Client: The target is the Ger(x)C family spore germination C-terminal domain-containing protein from Alkalihalobacillus deserti: MNDGEIGIELSESKSDIEPKFQDDKLSIKVKITGEADVAEVNTKLNLMSSNVFTELEKKTNNEIKDVVLKVISSAQKEFKSDIFGFGEIVHQKNSKEWAKLKESWRESFPDVPVDVHVDIKIQRTGTISDPFQNELIKE

My starting antibody Fv, numbered sequentially along each chain, is: VH: EVQLLESGPGLVKPSQTLSLTCTVSGGSISESFYYWSWIRQHPGKGLEWIGYIYYNGFPYYNPSLKSRVAMSVDTSKNQFSLTLSSVTAADTAVYYCARESDDGTEGSIWGQGTLVTVSS VL: DIQMTQSPSSLSASVGDRVTIACRASQSVSSQLNWYQQKPGKAPKLLIYAASRLQSGVPSRFSGSGSGTDFTLTISSVRPEDFATYFCQQLWERPFTFGQGTKVDIK

Co-folded model of the target and the binder:
Amino acid sequence: MNDGEIGIELSESKSDIEPKFQDDKLSIKVKITGEADVAEVNTKLNLMSSNVFTELEKKTNNEIKDVVLKVISSAQKEFKSDIFGFGEIVHQKNSKEWAKLKESWRESFPDVPVDVHVDIKIQRTGTISDPFQNELIKE
Amino acid sequence: EVQLLESGPGLVKPSQTLSLTCTVSGGSISESFYYWSWIRQHPGKGLEWIGYIYYNGFPYYNPSLKSRVAMSVDTSKNQFSLTLSSVTAADTAVYYCARESDDGTEGSIWGQGTLVTVSS
Amino acid sequence: DIQMTQSPSSLSASVGDRVTIACRASQSVSSQLNWYQQKPGKAPKLLIYAASRLQSGVPSRFSGSGSGTDFTLTISSVRPEDFATYFCQQLWERPFTFGQGTKVDIK
């Protein structure tokens, strides 16, 4: 039974990827920013309460982070393929360091540490044209 | 070293729009993973967080000001900006810009502040 | 909004005294708390970030402790240049609210 589920719909998102070098070791930081709306509510939670929105926002950000980390892990460990273009981003942002990595990139990519930070804000229910309780809550 | 400097008019008439620009020197605003923030301090009172923006242009505002505030970034000029519409005397304050670490691993850097007075 | 309450609102201390300033959050902010020093006519200066990490260039007589809802800034041996107002700020939940300040007067 999924009576406590809340549907969340991303309305806008952007991603940024930044290579970091410390002691000649590469790591990748991924930042996801954006906005989401409440799409479906299967619970009696009071979505007009600010603390409920804060907890929903934190949970949503953690779930998105987990999904992104799983996809990156699959590309690194299962497929061993830089499908995100991290190498090209290192080249664009620090060509001097890329010159050191270029020849071994296929061997290095699977082991590059990746840190993901997600900052998605959730719009409060007051911005939805109809009361969500009349449209979204199942009776 | 990274330095931030606020600029804009010191006097704004009621009902008009306050506009401020923060110029970043000694570093690049295009670095991801920093908040580019605005904070204000009312005369004889505490500090109020206005909001922050990432270099990609995505802003996050204090709900108390959301209907009146807008922020933007101009990476070509290494600047970020604040506008506050429909000002009243309650908006008189010293306005600071700041760079803050988004993951809490670095300290913040603040500008010197600029006084904006809202008066007829 | 998370309310940040500082105590005391003011205090007087002699050079060499240990000064303790408290900051209480209305709900947990984990360790996402900064301390600032502000002198008249100047911008706030960061002293402590992440509750307990000393900002570069800040004297070691300043320290921060606490987590959750209760935080403390300590000046182990007050010096004349420590006359200022001190603020806490939580960075856990937007809006990132500040305490009302604690004014420290040096006798």
């Amino acid at each position: 039974m999924n009576d406590g589920e809340i549907g969340i719909e991303l309305s806008e998102s952007k991603s940024d990827i930044e290579p970091k070098f410390q002691d000649d070791k590469l790591s990748i930081k991924v930042k996801i920013t954006g906005e989401a709306d409440v799409a479906e509510v299967n619970t009696k939670l009071n979505l007009m309460s600010s603390n409920v929105f804060t907890e929903l926002e934190k949970k949503t950000n953690n779930e998105i982070k987990d999904v992104v980390l799983k996809v990156i892990s699959s590309a690194q460990k299962e497929f061993k393929s830089d499908i995100f273009g991290f190498g090209e981003i290192v080249h664009q942002k620090n060509s001097k360091e890329w010159a050191k990595l270029k020849e071994s990139w296929r061997e290095s990519f699977p082991d590059v540490p990746v840190d993901v930070h997600v900052d998605i804000k959730i719009q409060r229910t007051g911005t939805i044209s109809d009361p969500f309780q009349n449209e979204l809550i199942k009776e | 070293e990274v330095q931030l400097l606020e600029s804009g008019p010191g006097l704004v008439k009621p009902s008009q729009t306050l506009s401020l620009t923060c110029t970043v020197s000694g570093g690049s605003i295009s670095e991801s993973f920093y908040y580019w923030s605005w904070i204000r301090q009312h005369p004889g009172k505490g500090l109020e967080w206005i909001g922050y923006i990432y270099y990609n242009g995505f802003p996050y505002y204090n709900p108390s000001l959301k209907s009146r505030v807008a922020m933007s970034v101009d990476t070509s000029k290494n600047q970020f900006s604040l506008t506050l519409s429909s000002v009243t005397a309650a908006d008189t304050a010293v306005y600071y810009c700041a760079r803050e670490s988004d993951d809490g691993t670095e300290g913040s850097i603040w500008g010197q502040g600029t006084l904006v007075t809202v008066s007829s | 909004d998370i309310q940040m309450t500082q105590s005391p609102s003011s205090l007087s201390a002699s050079v060499g005294d240990r000064v303790t300033i408290a900051c209480r959050a209305s709900q947990s902010v984990s360790s996402q708390l900064n301390w600032y020093q502000q002198k008249p006519g100047k911008a706030p200066k960061l002293l402590i970030y992440a509750a307990s990490r000393l900002q570069s260039g800040v004297p070691s007589r300043f320290s921060g402790s606490g987590s959750g809802t209760d935080f403390t800034l300590t000046i182990s041996s007050v010096r004349p240049e420590d006359f200022a107002t001190y603020f806490c700020q939580q960075l856990w939940e937007r809006p990132f609210t500040f305490g009302q300040g604690t004014k420290v007067d040096i006798k």

Every structure and outcome here is predicted, not measured.

Does H:Y60F, in the heavy chain, outperform the starting design at binding?

Consultant: No, it is predicted to underperform. This CDR-H2 tyrosine hydrogen-bonds to the target backbone at G34 and D119. Phenylalanine still rests against D119 and K121 but lacks the hydroxyl, which probably explains the loss. The starting design remains the parent.

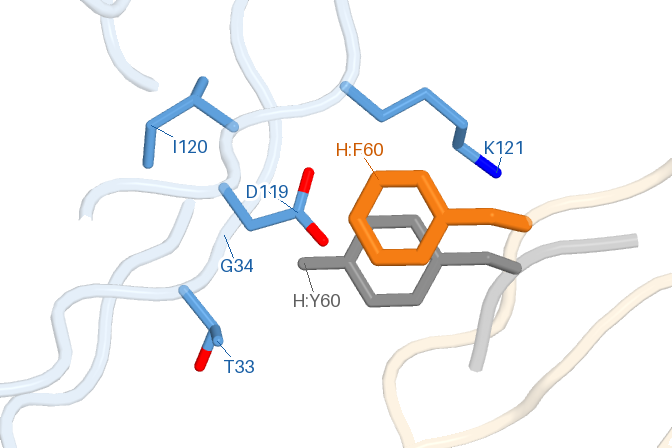
H:Y60F near target T33, G34, D119, I120 and K121, with the old side chain gray, the new orange and the target blue. The close-ups each come from a single predicted structure, whose polar contacts are dashed; the text follows the consensus of the predictions, so the two can differ.

Client: In the light chain, does L:E93R raise, lower or preserve binding?

Consultant: It lowers predicted binding. The CDR-L3 glutamate hydrogen-bonds to T54 on a target helix (unprefixed residues are always the target's). The arginine variant cannot be placed reliably, so repulsion from nearby K58 is only a possibility.

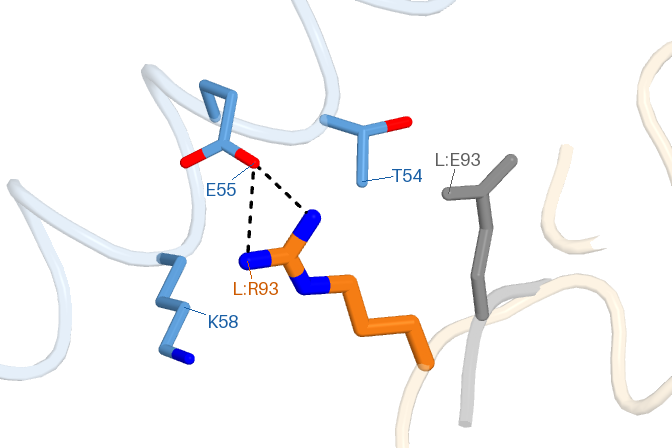
L:E93R near target T54, E55 and K58.

Client: True or false: L:R94K binds less tightly than the parent.

Consultant: True, predicted binding is far weaker. This CDR-L3 arginine forms salt bridges with E57 and D119, and the variant has no dependable pose. Lysine keeps the charge, suggesting that arginine's reach and forked tip are needed to span both acids.

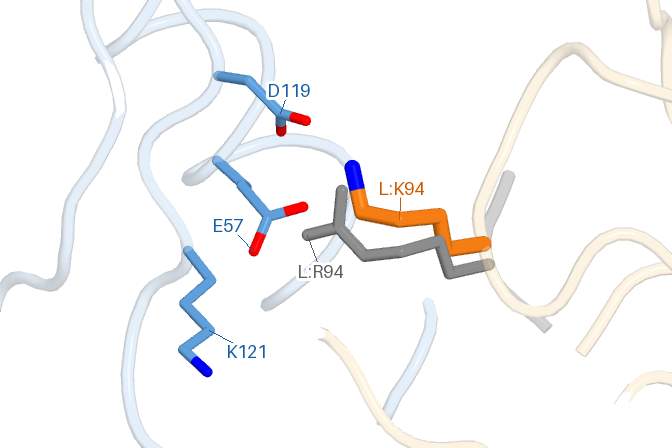
L:R94K, overlaid on the parent's pose, near target E57, D119 and K121.

Client: How would H:P59L change the interaction?

Consultant: It is expected to strengthen it, and this variant becomes the parent. Either CDR-H2 residue bonds to K121 through its own backbone, but the pose shifts: H:F33 reaches H117 and H:Y35 bonds to K31, while H:Y54 loses D119 and H:N56 loses its bond to D16. Removing proline may let the loop settle more favorably.

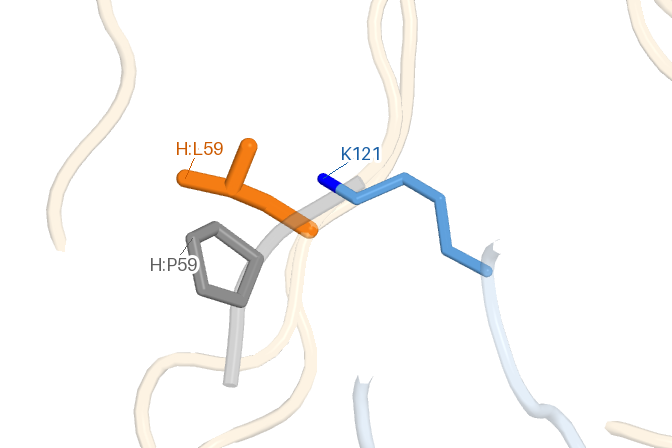
H:P59L beside target K121.

Client: Is H:F58Y a better binder than the parent?

Consultant: No, it is modelled as poorer. The CDR-H2 phenylalanine lies against T33, G34, D119 and K121. Tyrosine adds a bond to the D119 backbone but leaves K121, and H:F33 loses H117. The new bond apparently does not repay the lost packing.

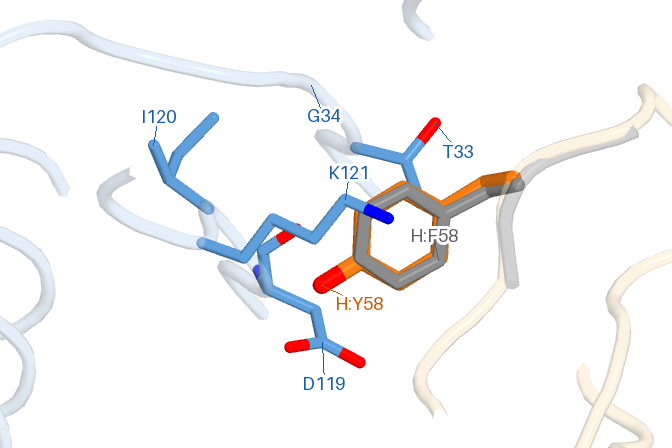
H:F58Y near target T33, G34, D119 and K121.

Client: Does H:L59Y outperform the parent?

Consultant: No, it underperforms in the prediction. The backbone bond to K121 persists, H:D103 gains a salt bridge with K29, and H:F33 loses H117. The ring itself adds no contact, and these changes do not clearly explain the decline.

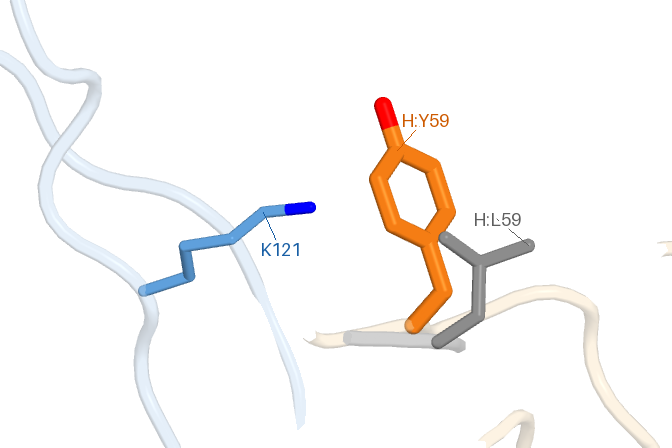
H:L59Y beside target K121.

Client: Does H:Y54I raise, lower or preserve binding?

Consultant: It sharply lowers predicted binding. In the parent, this CDR-H2 tyrosine lies across K31 and T33 and hydrogen-bonds to D16. Isoleucine leaves the docking uncertain; a short, branched side chain probably cannot cover that strand surface.

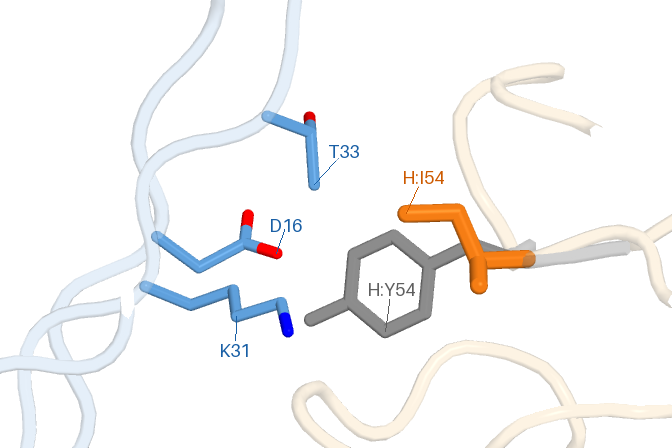
H:Y54I, overlaid on the parent's pose, near target D16, K31 and T33.

Client: True or false: H:Y54M binds less tightly than the parent.

Consultant: True, it is expected to bind far less tightly. Methionine is longer and more flexible than isoleucine, yet also yields no trustworthy arrangement. Hydrophobicity alone seems insufficient, though neither mutation separates the ring's contribution from the hydroxyl's.

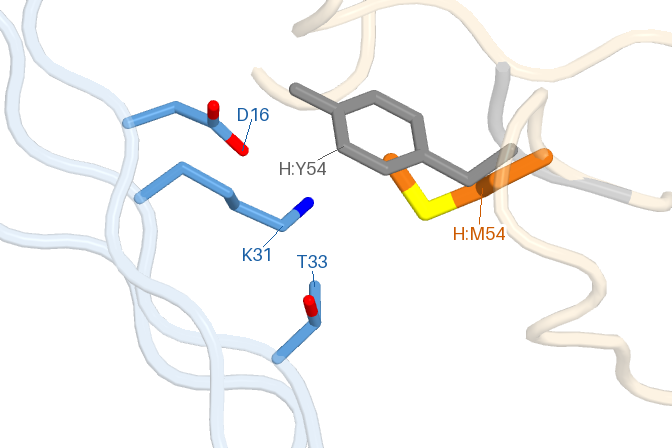
H:Y54M near target D16, K31 and T33.

Client: How would L:E93Q change the interaction?

Consultant: It is predicted to strengthen it, and the mutation joins the parent. The glutamate here touches T54 and pairs with K58. Glutamine gives up that salt bridge but hydrogen-bonds to T54 and the S50 backbone. Elsewhere, H:S32 meets E18, and H:D103 no longer sits close to the like-charged D115. With arginine also disfavored, this helix seems to prefer a neutral partner that can both donate and accept hydrogen bonds.

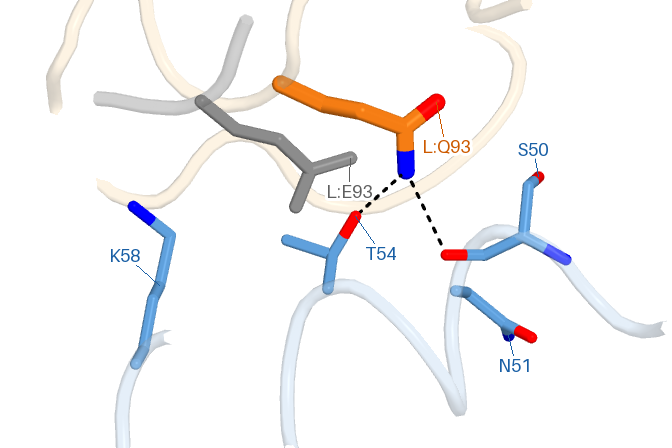
L:E93Q near target S50, N51, T54 and K58.

Client: Is H:F33L a better binder than the parent?

Consultant: No, it is computed to be much poorer. The CDR-H1 ring covers E18, K29, V30, K31 and H117. Leucine loses V30 and H117, the pose moves, and L:Q93 loses its bond to T54. H:D102 and H:D103 gain salt bridges with K29, although H:D103 again approaches D115. Broad aromatic packing seems worth more than those new pairs.

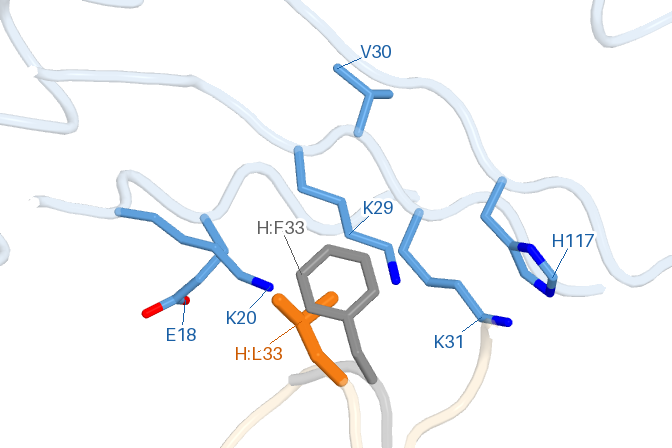
H:F33L near target E18, K29, V30, K31 and H117.

Client: Does L:R94Y outperform the parent?

Consultant: No, it is expected to underperform. Tyrosine only grazes E57, and both salt bridges disappear. New bonds from H:Y60 to E57 and L:Q93 to N51 may soften the loss, while H:D102 comes near the like-charged D119. Again, the acidic pair appears to favor arginine.

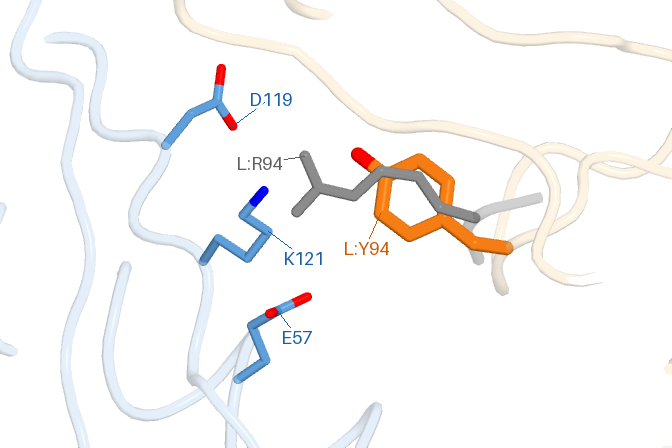
L:R94Y near target E57, D119 and K121.

Client: Does L:Q27N raise, lower or preserve binding?

Consultant: It raises predicted binding and is carried forward. The CDR-L1 glutamine hardly meets S50 and N51, whereas asparagine sits against N51 and hydrogen-bonds to it. L:Q93 also bonds to N51, and H:N56 regains D16, while H:Y54 and H:Y55 lose their D16 bonds and H:Y54 leaves T33. The shorter amide plausibly fits the helix better.

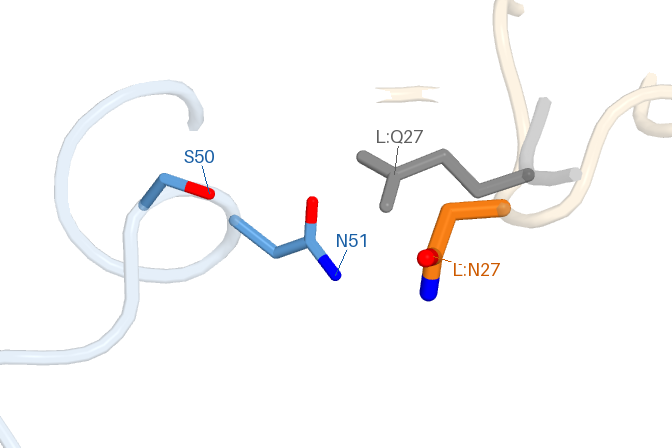
L:Q27N near target S50 and N51.

Client: True or false: H:D102Q binds less tightly than the parent.

Consultant: True, modelled binding falls steeply. The CDR-H3 aspartate forms a salt bridge with K31 and a hydrogen bond with H117. Glutamine gives no reliable placement, perhaps because it is both uncharged and longer.

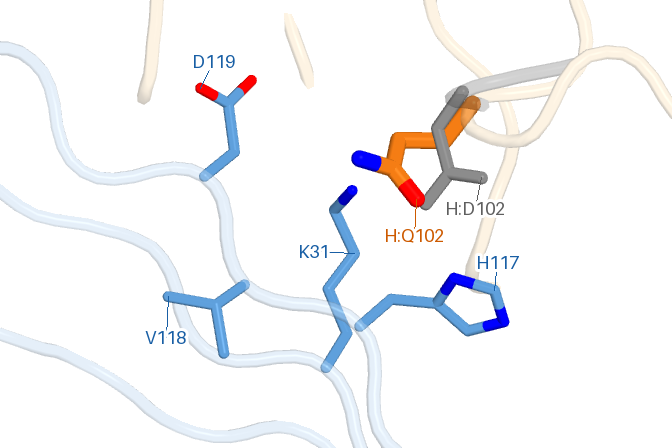
H:D102Q near target K31, H117, V118 and D119.

Client: How would H:Y55R change the interaction?

Consultant: The prediction suggests little change, so the parent stays. This CDR-H2 tyrosine now only brushes D16. Arginine forms salt bridges with D16 and E18, but approaches the positive K93, and H:S32 loses E18. The gains and costs may cancel.

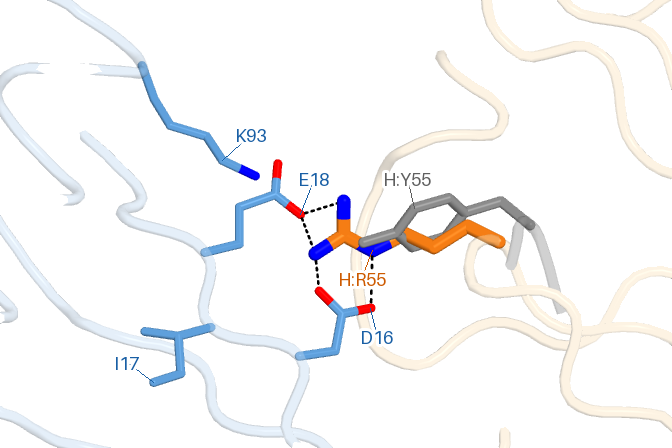
H:Y55R near target D16, I17, E18 and K93.

Client: Which design is best overall?

Consultant: H:P59L/L:Q27N/L:E93Q, predicted to bind far better than the start, with a confidently modelled interface: VH: EVQLLESGPGLVKPSQTLSLTCTVSGGSISESFYYWSWIRQHPGKGLEWIGYIYYNGFLYYNPSLKSRVAMSVDTSKNQFSLTLSSVTAADTAVYYCARESDDGTEGSIWGQGTLVTVSS VL: DIQMTQSPSSLSASVGDRVTIACRASNSVSSQLNWYQQKPGKAPKLLIYAASRLQSGVPSRFSGSGSGTDFTLTISSVRPEDFATYFCQQLWQRPFTFGQGTKVDIK

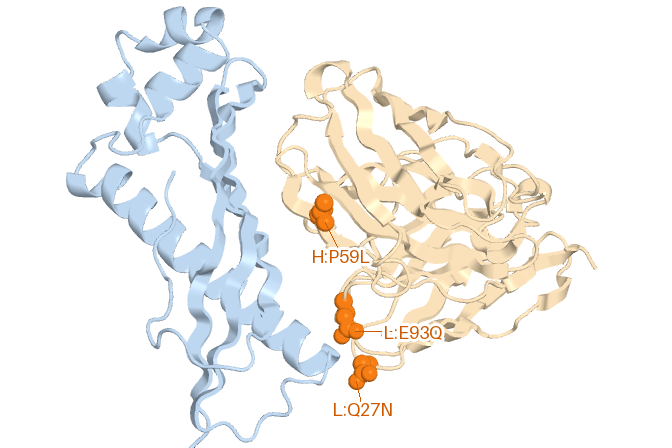
The final complex, with the target pale blue, the binder pale orange and H:P59L/L:Q27N/L:E93Q as orange spheres.

Client: What does this target want from a binder?

Consultant: The predictions favor aromatic rings across its strands: phenylalanine at H:33 and H:58, and tyrosine at H:54 and H:60. They also favor closely matched charges, with L:R94 spanning E57 and D119, and H:D102 meeting K31 and H117. Along the helix around N51 and T54, they prefer the neutral amides L:N27 and L:Q93. At H:59, where the backbone makes the contact, leucine beats proline and tyrosine.

They argue against aliphatic replacements at H:33 or H:54, adding a hydroxyl at H:58 or removing it at H:60, a charge at L:93, and even similar-looking substitutes for L:R94 or H:D102. An extra salt bridge or hydrogen bond does not by itself ensure better predicted binding.